The target is the DUF1150 family protein from Gammaproteobacteria. The binder is an antibody Fv, with its heavy chain variable domain called HC and its light chain variable domain LC; residues are numbered sequentially along each chain.

Target sequence: MHTIEMALNMLRIGHLIECEIVPSDKKAGAYNVVTIAQQGQGGDRYLVTDDAGRVIECSTSYAKSVATRIGFQDAQIKTTS

Starting binder: VH: EVQLVESGGGLVQPGKSLKLSCEASGFTFSFRVMHWVRQAPGRGLESVAYISRDGSETKYADAVKGRFTVSRDNAKNLLFLQMNILKSEDTAMYYCARAEGYGLYWGQGTMVTVSS VL: DIQMTQSPSSLPASLGDRVTINCQASQDISNYLNWYQQKPGKAPKLLIYYADRLADGVPSRFSGSGSGRDSSFTISSLESEDIGSYYCQQSHDVLVTFGPGTKLEIK

Modelled complex:
Amino acid sequence: MHTIEMALNMLRIGHLIECEIVPSDKKAGAYNVVTIAQQGQGGDRYLVTDDAGRVIECSTSYAKSVATRIGFQDAQIKTTS
Amino acid sequence: EVQLVESGGGLVQPGKSLKLSCEASGFTFSFRVMHWVRQAPGRGLESVAYISRDGSETKYADAVKGRFTVSRDNAKNLLFLQMNILKSEDTAMYYCARAEGYGLYWGQGTMVTVSS
Amino acid sequence: DIQMTQSPSSLPASLGDRVTINCQASQDISNYLNWYQQKPGKAPKLLIYYADRLADGVPSRFSGSGSGRDSSFTISSLESEDIGSYYCQQSHDVLVTFGPGTKLEIK
Repeated sequence: MHTIEMALNMLRIGHLIECEIVPSDKKAGAYNVVTIAQQGQGGDRYLVTDDAGRVIECSTSYAKSVATRIGFQDAQIKTTS
Repeated sequence: EVQLVESGGGLVQPGKSLKLSCEASGFTFSFRVMHWVRQAPGRGLESVAYISRDGSETKYADAVKGRFTVSRDNAKNLLFLQMNILKSEDTAMYYCARAEGYGLYWGQGTMVTVSS
Repeated sequence: DIQMTQSPSSLPASLGDRVTINCQASQDISNYLNWYQQKPGKAPKLLIYYADRLADGVPSRFSGSGSGRDSSFTISSLESEDIGSYYCQQSHDVLVTFGPGTKLEIK
């Protein structure tokens, strides 16, 4: 898991390649932000948290704003419904 | 297919300047952090420069600070290295490299020889 | 800049040997460390990333370990195709840096 600040740094140093917005397992109707360091099966994936380390559970529109705040461009963000 | 093609190497005299180019294709260039890495003949790998995705942040190895400038043109898929005040110790193969997860994807390199 | 060292600088070994190469960073780099193999006249090839993870298509006889400042790379049973130079590289900072390399040779 990475805070928004850690994800921003991971993207800055070139470790992150894309971002996914996926349905939450914990909260029906909510979404998680997931960053991806490596493609494929068993690829490195990180849940994004707030500054307190709480996993972000939110609407898709808010999740997209988080991904943009991290620094991903729209074409790097994939939403799973 | 992903390609990085370096050009602009050659033989130059000490104190002169040279500009290297790297043309990227097969991926969205503006999404990727880029590096220049060099290797002197028979020697190890040495980082030269880093440039952020939008070109707003750069970082240089101590050996080249103040002499080399990295830049990029994202509209043209080009990465550049302006090398000024060249020294014999700058003689090396220069590689363009794309950050790719935890590792680097490398071009074929362009040779720079600094000699009287 | 994060400085990297490697030992040994030259490593003569026999086929079937277990080979270990060590890498040390000038500061804590967590597990942001890669290992590359380079054949003469070729660009480096990634073998190990994130200190201990095998890159796609790389044989399982290759492995890595370490965290903080100290890392190591191991070939469990040396094969003739493993001859070449090996480099550690930190990816902790925006300016990546490399160890000086280890030349692996058949004795």

Every structure and every binding outcome below is a computed prediction; none of it was measured in an assay.

## HC G101K / LC S91H

In silico, HC G101K / LC S91H should raise affinity for the target. Both sites are in third CDR loops. In the parent, HC Gly101 makes only slight contact with the target's Gly14, His15 and Ala37, while LC Ser91 hydrogen-bonds to target His15 through both backbone and side chain. In the variant, HC Lys101 lies against His15 and Ala37, forms a salt bridge with the target's Asp44 and hydrogen-bonds to its Tyr46. LC His91 keeps a hydrogen bond to His15. LC Arg53 gives up its own salt bridge with Asp44, while LC Tyr50 gains a hydrogen bond to His15. A long, positively charged side chain plausibly suits the acidic Asp44, but the two replacements come together, so neither can claim the gain. This variant becomes the parent.

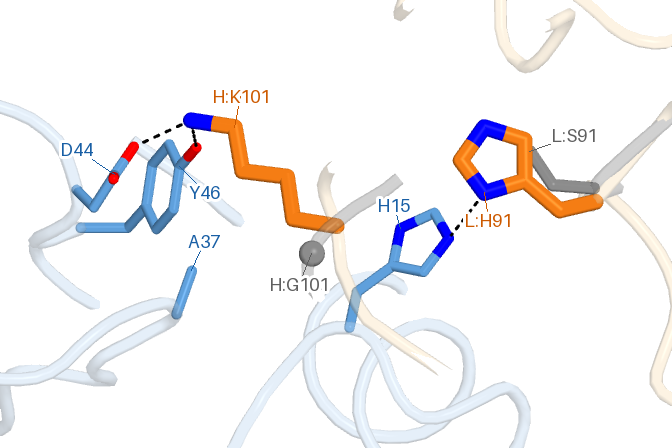
HC G101K / LC S91H, with the old side chains in gray, the new ones in orange and the target's His15, Ala37, Asp44 and Tyr46 in blue. Only one of the repeated predictions is pictured each time, with dashes for its possible hydrogen bonds; the text follows the consensus of the predictions, so the two can differ.

## HC Y50L / LC Y50F

When HC Y50L / LC Y50F is modeled, the complex with the target is strongly destabilized. Both tyrosines sit in second CDR loops. In the parent, the side chain of HC Tyr50 hydrogen-bonds to the backbone of target Arg12, and LC Tyr50 both hydrogen-bonds to and rests on target His15. The model does not place either new residue reliably, so their contacts can't be read. Neither leucine nor phenylalanine has a polar side-chain group, so both hydrogen bonds are probably forfeited. How the damage divides between the chains is not shown here. The parent stays.

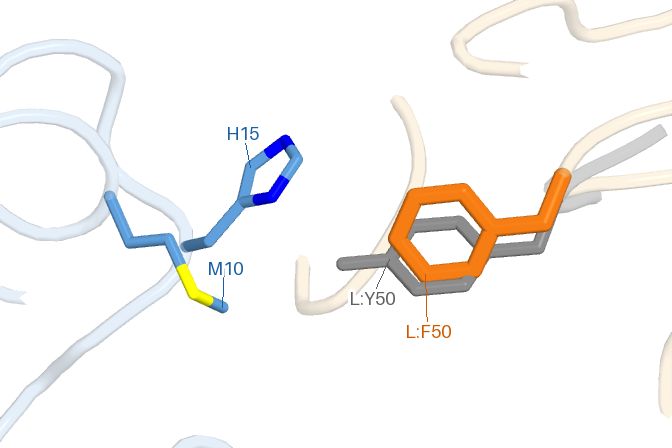
LC Y50F, from the variant with both replacements, laid onto the parent's pose near the target's Met10 and His15.

## HC R32L

For the HC R32L variant, binding to the target probably deteriorates, and by a wide margin. HC Arg32, in CDR-H1, lies against target Ile17, and Leu32 does the same, so this contact does not explain the result. The visible changes are elsewhere: HC Lys101 loses its hydrogen bond to target Tyr46, HC Tyr102 loses one to target Asp44, and LC Tyr50 no longer rests on target His15. These losses accompany the predicted drop, but why this replacement should cause them is unclear. The parent is kept.

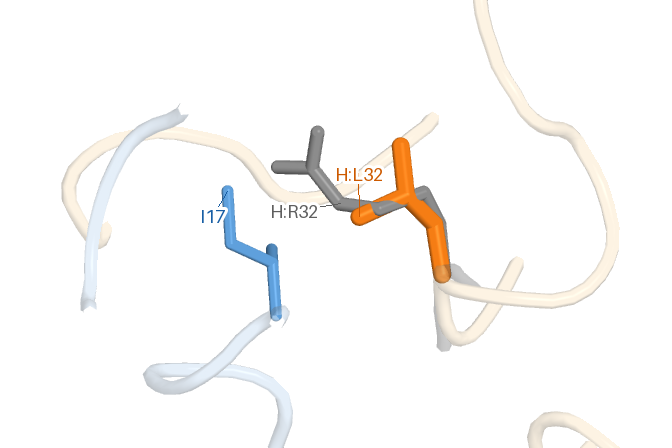
HC R32L beside the target's Ile17.

## LC V94T

Regarding the target, the LC V94T variant is predicted to be a worse binder than the parent. LC Val94, in CDR-L3, covers the target's Arg12 and Ile13. Thr94 keeps the contact with Arg12 but loses the one with Ile13. The two side chains are similar in size, so the likely reason is polarity: threonine's hydroxyl is a poorer match than valine's methyl group for a greasy isoleucine. The parent is unchanged.

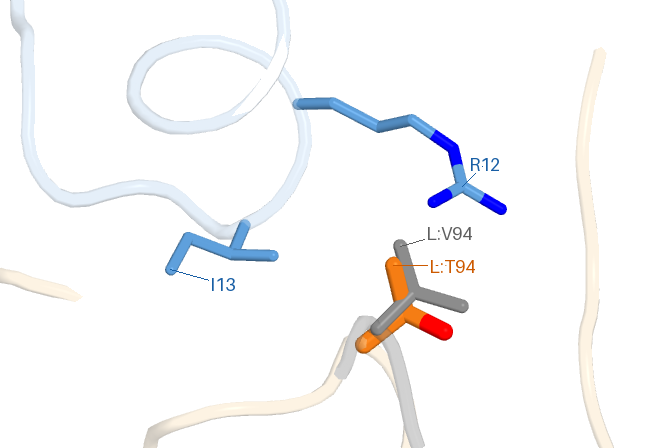
LC V94T with the target's Arg12 and Ile13.

## HC R32Y

According to the prediction, HC R32Y makes the binder worse at holding the target. In the parent, HC Arg32 lies against target Ile17; in the variant, Tyr32 occupies the same ground. No other contact is seen to change, so the contacts offer no explanation for the loss. The parent still carries arginine here.

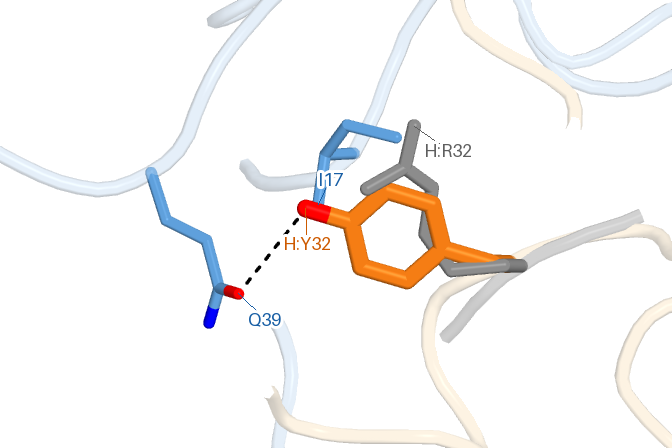
HC R32Y with the target's Ile17 and Gln39.

## HC A99L

In silico, HC A99L should lower affinity for the target. HC Ala99, in CDR-H3, only grazes the target's Ile13 and Gly14, and the larger Leu99 does no more. The extra bulk earns no new contact, and may be awkward to fit so close to the target, though the contacts themselves don't show this. The parent goes forward with alanine.

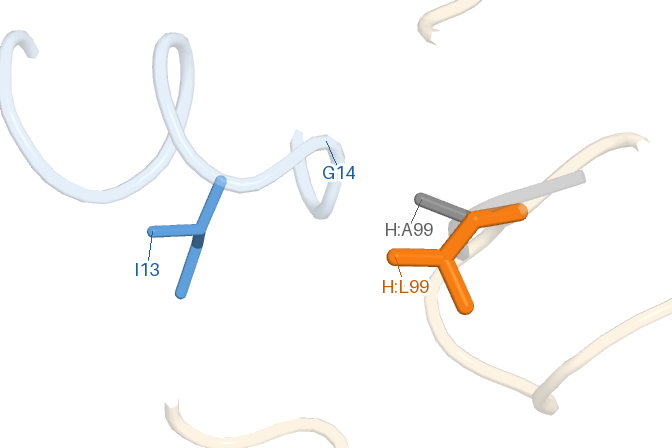
HC A99L near the target's Ile13 and Gly14.

## HC A99Y

When HC A99Y is modeled, the complex with the target is strongly destabilized. Where Ala99 only skims Ile13 and Gly14, Tyr99 lies against target His15. Its neighbors shift too. HC Tyr102 gains contact with His15 and a hydrogen bond to target Tyr46, but leaves target Gln38; HC Lys101 moves onto Gln38 and loses its own bond to Tyr46; LC His91 loses its hydrogen bond to His15. A large aromatic ring probably crowds this spot and disturbs the residues around it. Alanine remains in the parent.

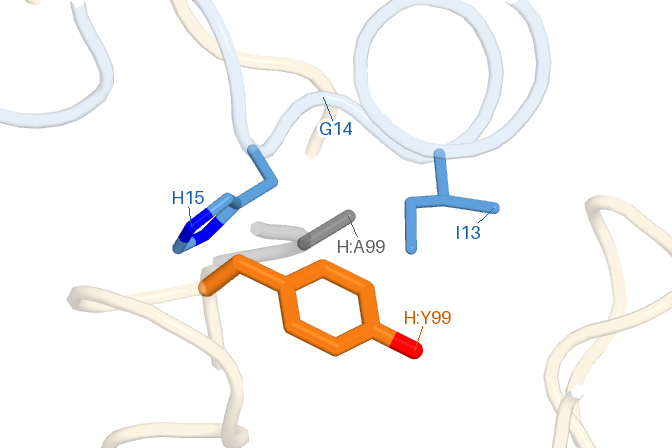
HC A99Y, with the parent laid onto the variant's pose, near the target's Ile13, Gly14 and His15.

## HC R53I

For the HC R53I variant, binding to the target probably deteriorates sharply. HC Arg53, in CDR-H2, lies against target Leu11, and its side chain hydrogen-bonds to the backbone of target Gly71 and to target Gln76. The pose of Ile53 is too uncertain to read. Isoleucine's side chain cannot form hydrogen bonds, which probably accounts for at least part of the loss. The parent is retained.

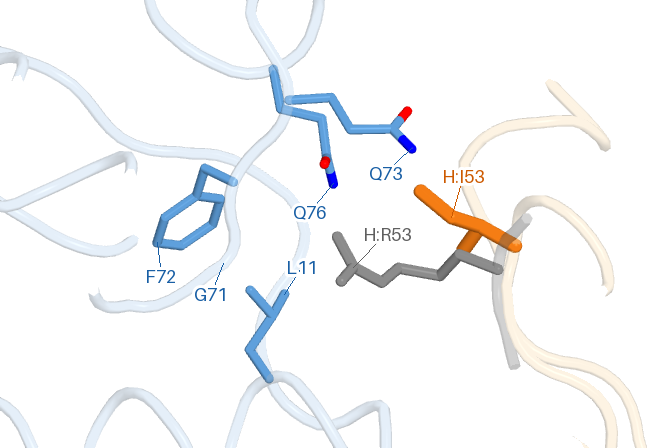
HC R53I, laid onto the parent's pose, with the target's Leu11, Gly71, Phe72, Gln73 and Gln76.

## HC E57W

Regarding the target, the HC E57W variant is predicted to be a far worse binder than the parent. HC Glu57, in CDR-H2, forms a salt bridge with target Arg12. Trp57 is not placed dependably, but it is bulky and carries no charge, so it cannot replace that salt bridge. The parent keeps its glutamate.

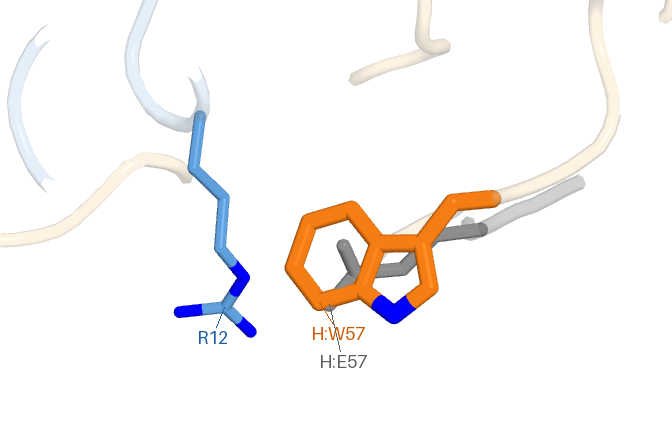
HC E57W, laid onto the parent's pose, with the target's Arg12.

## HC R32K

According to the prediction, HC R32K makes the binder much worse at holding the target. Lys32 exchanges arginine's contact with target Ile17 for a hydrogen bond to target Gln38, while LC His91 loses its hydrogen bond to target His15. Keeping a positive charge at this position is evidently not enough in the model. The parent does not change.

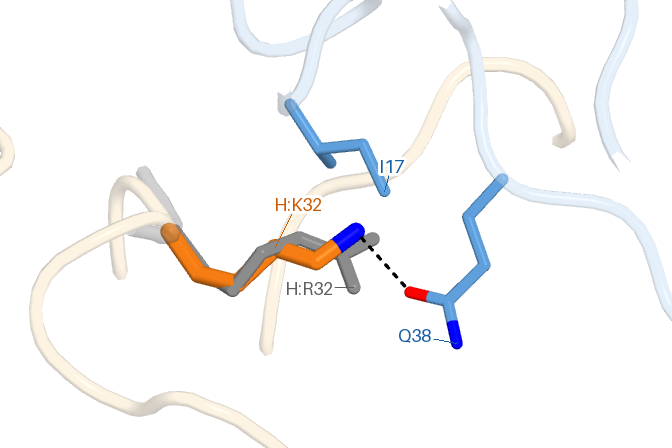
HC R32K with the target's Ile17 and Gln38.

## HC E100K / LC V94T

In silico, HC E100K / LC V94T should lower affinity for the target by a large amount. HC Glu100, in CDR-H3, has only faint contact with target Gly14 and His15, while LC Val94 covers Arg12 and Ile13. Neither new residue has a trustworthy pose. LC V94T alone, on the same parent, is predicted to do less harm, so the charge reversal at HC position 100 probably adds to it, by a route the contacts do not reveal. The parent stands.

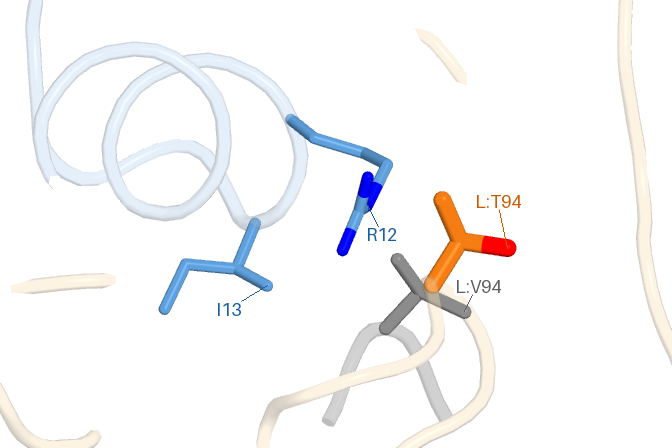
LC V94T, from the variant that also carries HC E100K, with the target's Arg12 and Ile13.

## HC E57D

When HC E57D is modeled, the complex with the target is strongly destabilized. Aspartate keeps the negative charge of Glu57, yet Asp57 holds no lasting contact with the target, and the salt bridge with Arg12 is gone. HC Tyr102 also loses its hydrogen bond to target Asp44. Aspartate is one carbon shorter, so it probably falls short of the arginine. Glutamate stays in the parent.

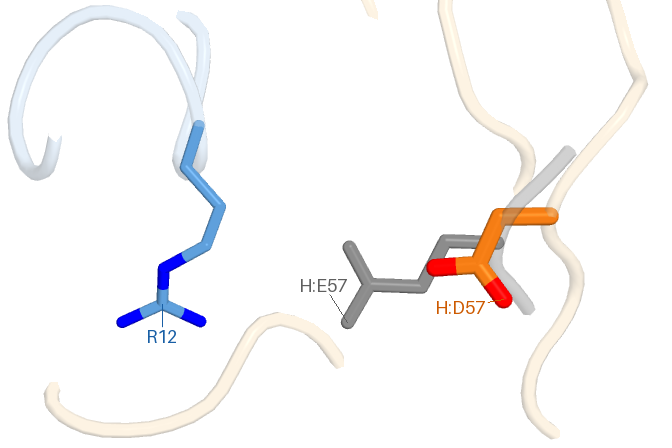
HC E57D with the target's Arg12.

## LC Y50F

For the LC Y50F variant, binding to the target probably deteriorates. Phe50 still rests on target His15 but no longer hydrogen-bonds to it. Phenylalanine is tyrosine without the hydroxyl, so the lost hydrogen bond is the likely cause. The predicted loss is smaller than when HC Y50L accompanies this replacement, which suggests that HC Tyr50 matters as well. The parent retains both tyrosines.

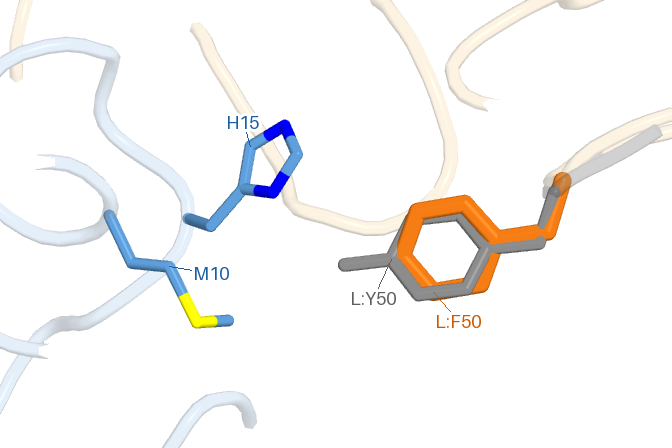
LC Y50F with the target's Met10 and His15.

## HC R53Q

Regarding the target, the HC R53Q variant is predicted to be a better binder than the parent. Gln53 gives up arginine's hydrogen bonds to Gly71 and Gln76 and its contact with the side of Leu11, and its side chain hydrogen-bonds to the backbone of Leu11 instead. Nearby, the backbone of HC Ser30 gains a hydrogen bond to target Gln73, and HC Ala99 settles against target Gly14. Glutamine is shorter than arginine and uncharged but still polar, which seems to suit this site. The variant becomes the new parent.

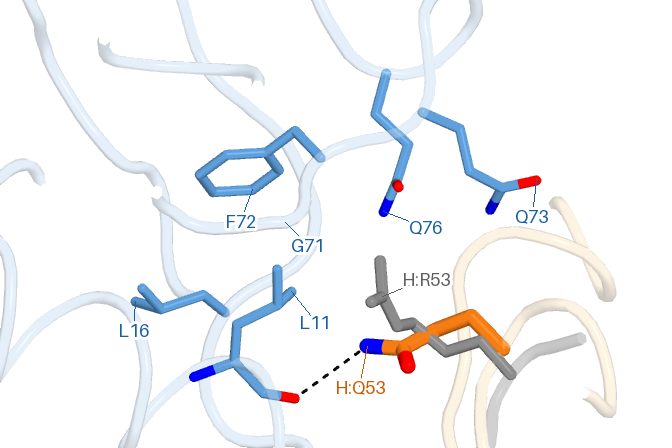
HC R53Q with the target's Leu11, Leu16, Gly71, Phe72, Gln73 and Gln76.

## HC E57T

According to the prediction, HC E57T makes the binder far worse at holding the target. Thr57 has no steady contact with the target, so the salt bridge between Glu57 and Arg12 disappears. HC Phe31 also loses its contact with target Ile17, and HC Tyr102 its hydrogen bond to target Gln38. Threonine is short and uncharged, so it can't answer the arginine. The parent, with Gln53 and Glu57, is kept.

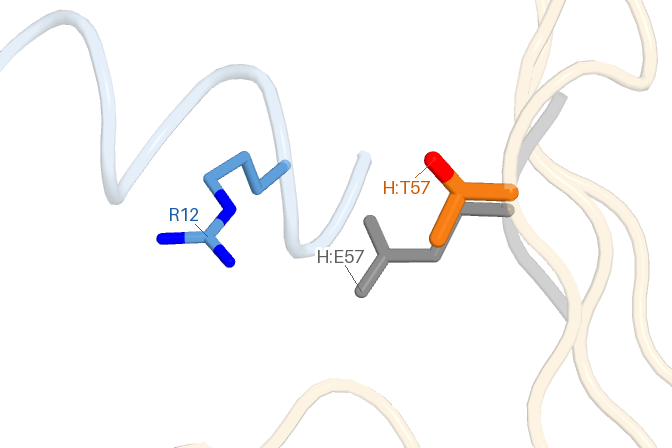
HC E57T with the target's Arg12.

## HC R32Y, on the Gln53 parent

In silico, HC R32Y should raise affinity for the target. This replacement was predicted to be harmful when HC position 53 was arginine; the parent now has glutamine there, and that is the only difference between the two backgrounds. Tyr32 still lies against target Ile17, but now also contacts and hydrogen-bonds to target Gln39. HC Thr28 hydrogen-bonds to Gln39 through backbone and side chain, and HC Phe31 reaches it too. In exchange, HC Ala99 loses its contact with Gly14 and HC Tyr102 its hydrogen bond to Gln38. The new contacts around Gln39 probably underlie the gain, though how residue 53 makes them possible is not clear. This variant becomes the parent.

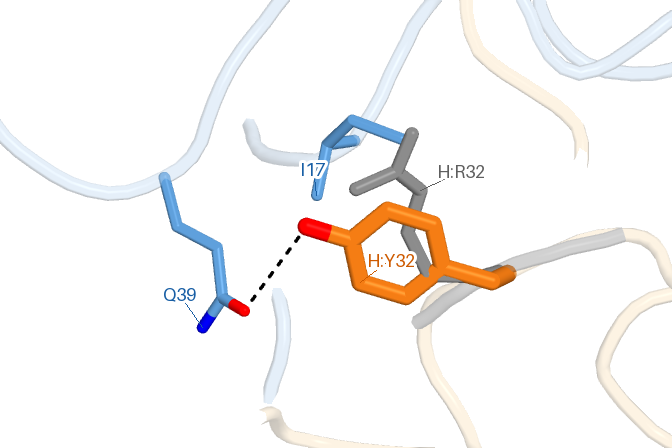
HC R32Y with the target's Ile17 and Gln39.

## HC Q53I

When HC Q53I is modeled, the complex with the target is strongly destabilized. Ile53 loses the hydrogen bond to the backbone of Leu11 and only brushes the target's Gly71, Gln73 and Gln76. The backbone of HC Ser30 lets go of Gln73, and LC His91 loses a hydrogen bond to the backbone of target Ile13. As with arginine as the starting point, a purely greasy side chain probably fails here because it cannot hydrogen-bond. The parent keeps Gln53.

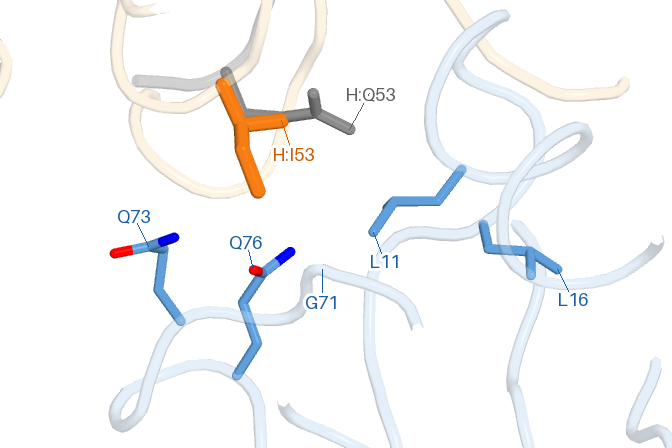
HC Q53I with the target's Leu11, Leu16, Gly71, Gln73 and Gln76.

## The final design

The best design overall carries HC R32Y / HC R53Q / HC G101K / LC S91H, and is predicted to bind far better than the starting binder.

Final binder: VH: EVQLVESGGGLVQPGKSLKLSCEASGFTFSFYVMHWVRQAPGRGLESVAYISQDGSETKYADAVKGRFTVSRDNAKNLLFLQMNILKSEDTAMYYCARAEKYGLYWGQGTMVTVSS VL: DIQMTQSPSSLPASLGDRVTINCQASQDISNYLNWYQQKPGKAPKLLIYYADRLADGVPSRFSGSGSGRDSSFTISSLESEDIGSYYCQQHHDVLVTFGPGTKLEIK

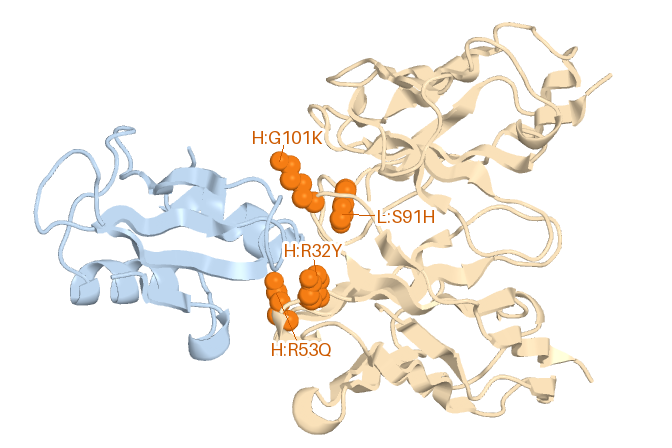
The whole final complex, with the target in pale blue, the binder in pale orange and the side chains that differ from the start as orange spheres.

## What this target wants from a binder

The predictions favor a binder that meets target Arg12 with a glutamate at HC position 57. Aspartate, threonine and tryptophan all fare far worse there, so both charge and length appear to matter. HC position 53 wants a polar side chain: glutamine is preferred to arginine, and isoleucine fails on either background.

Around target His15, LC Tyr50 should keep its hydroxyl. HC Tyr50, which hydrogen-bonds to the backbone of Arg12, is probably worth keeping too, though it was only changed alongside its light chain namesake. LC position 94 favors valine, whose nonpolar side chain covers Ile13. HC position 99 is best left small, since leucine is predicted to hurt and tyrosine to hurt more.

HC Lys101 pairs sensibly with target Asp44, and LC His91 with His15, but they arrived together and their shares of the gain are unknown. Reversing the charge at HC Glu100 looks unwise, with similar doubt because it was tried only in a pair.

HC position 32 teaches caution. Leucine and lysine do badly, while tyrosine is predicted to hurt beside Arg53 and help beside Gln53, where it reaches target Gln39. A replacement rejected on one parent can merit another try once a neighboring residue has changed.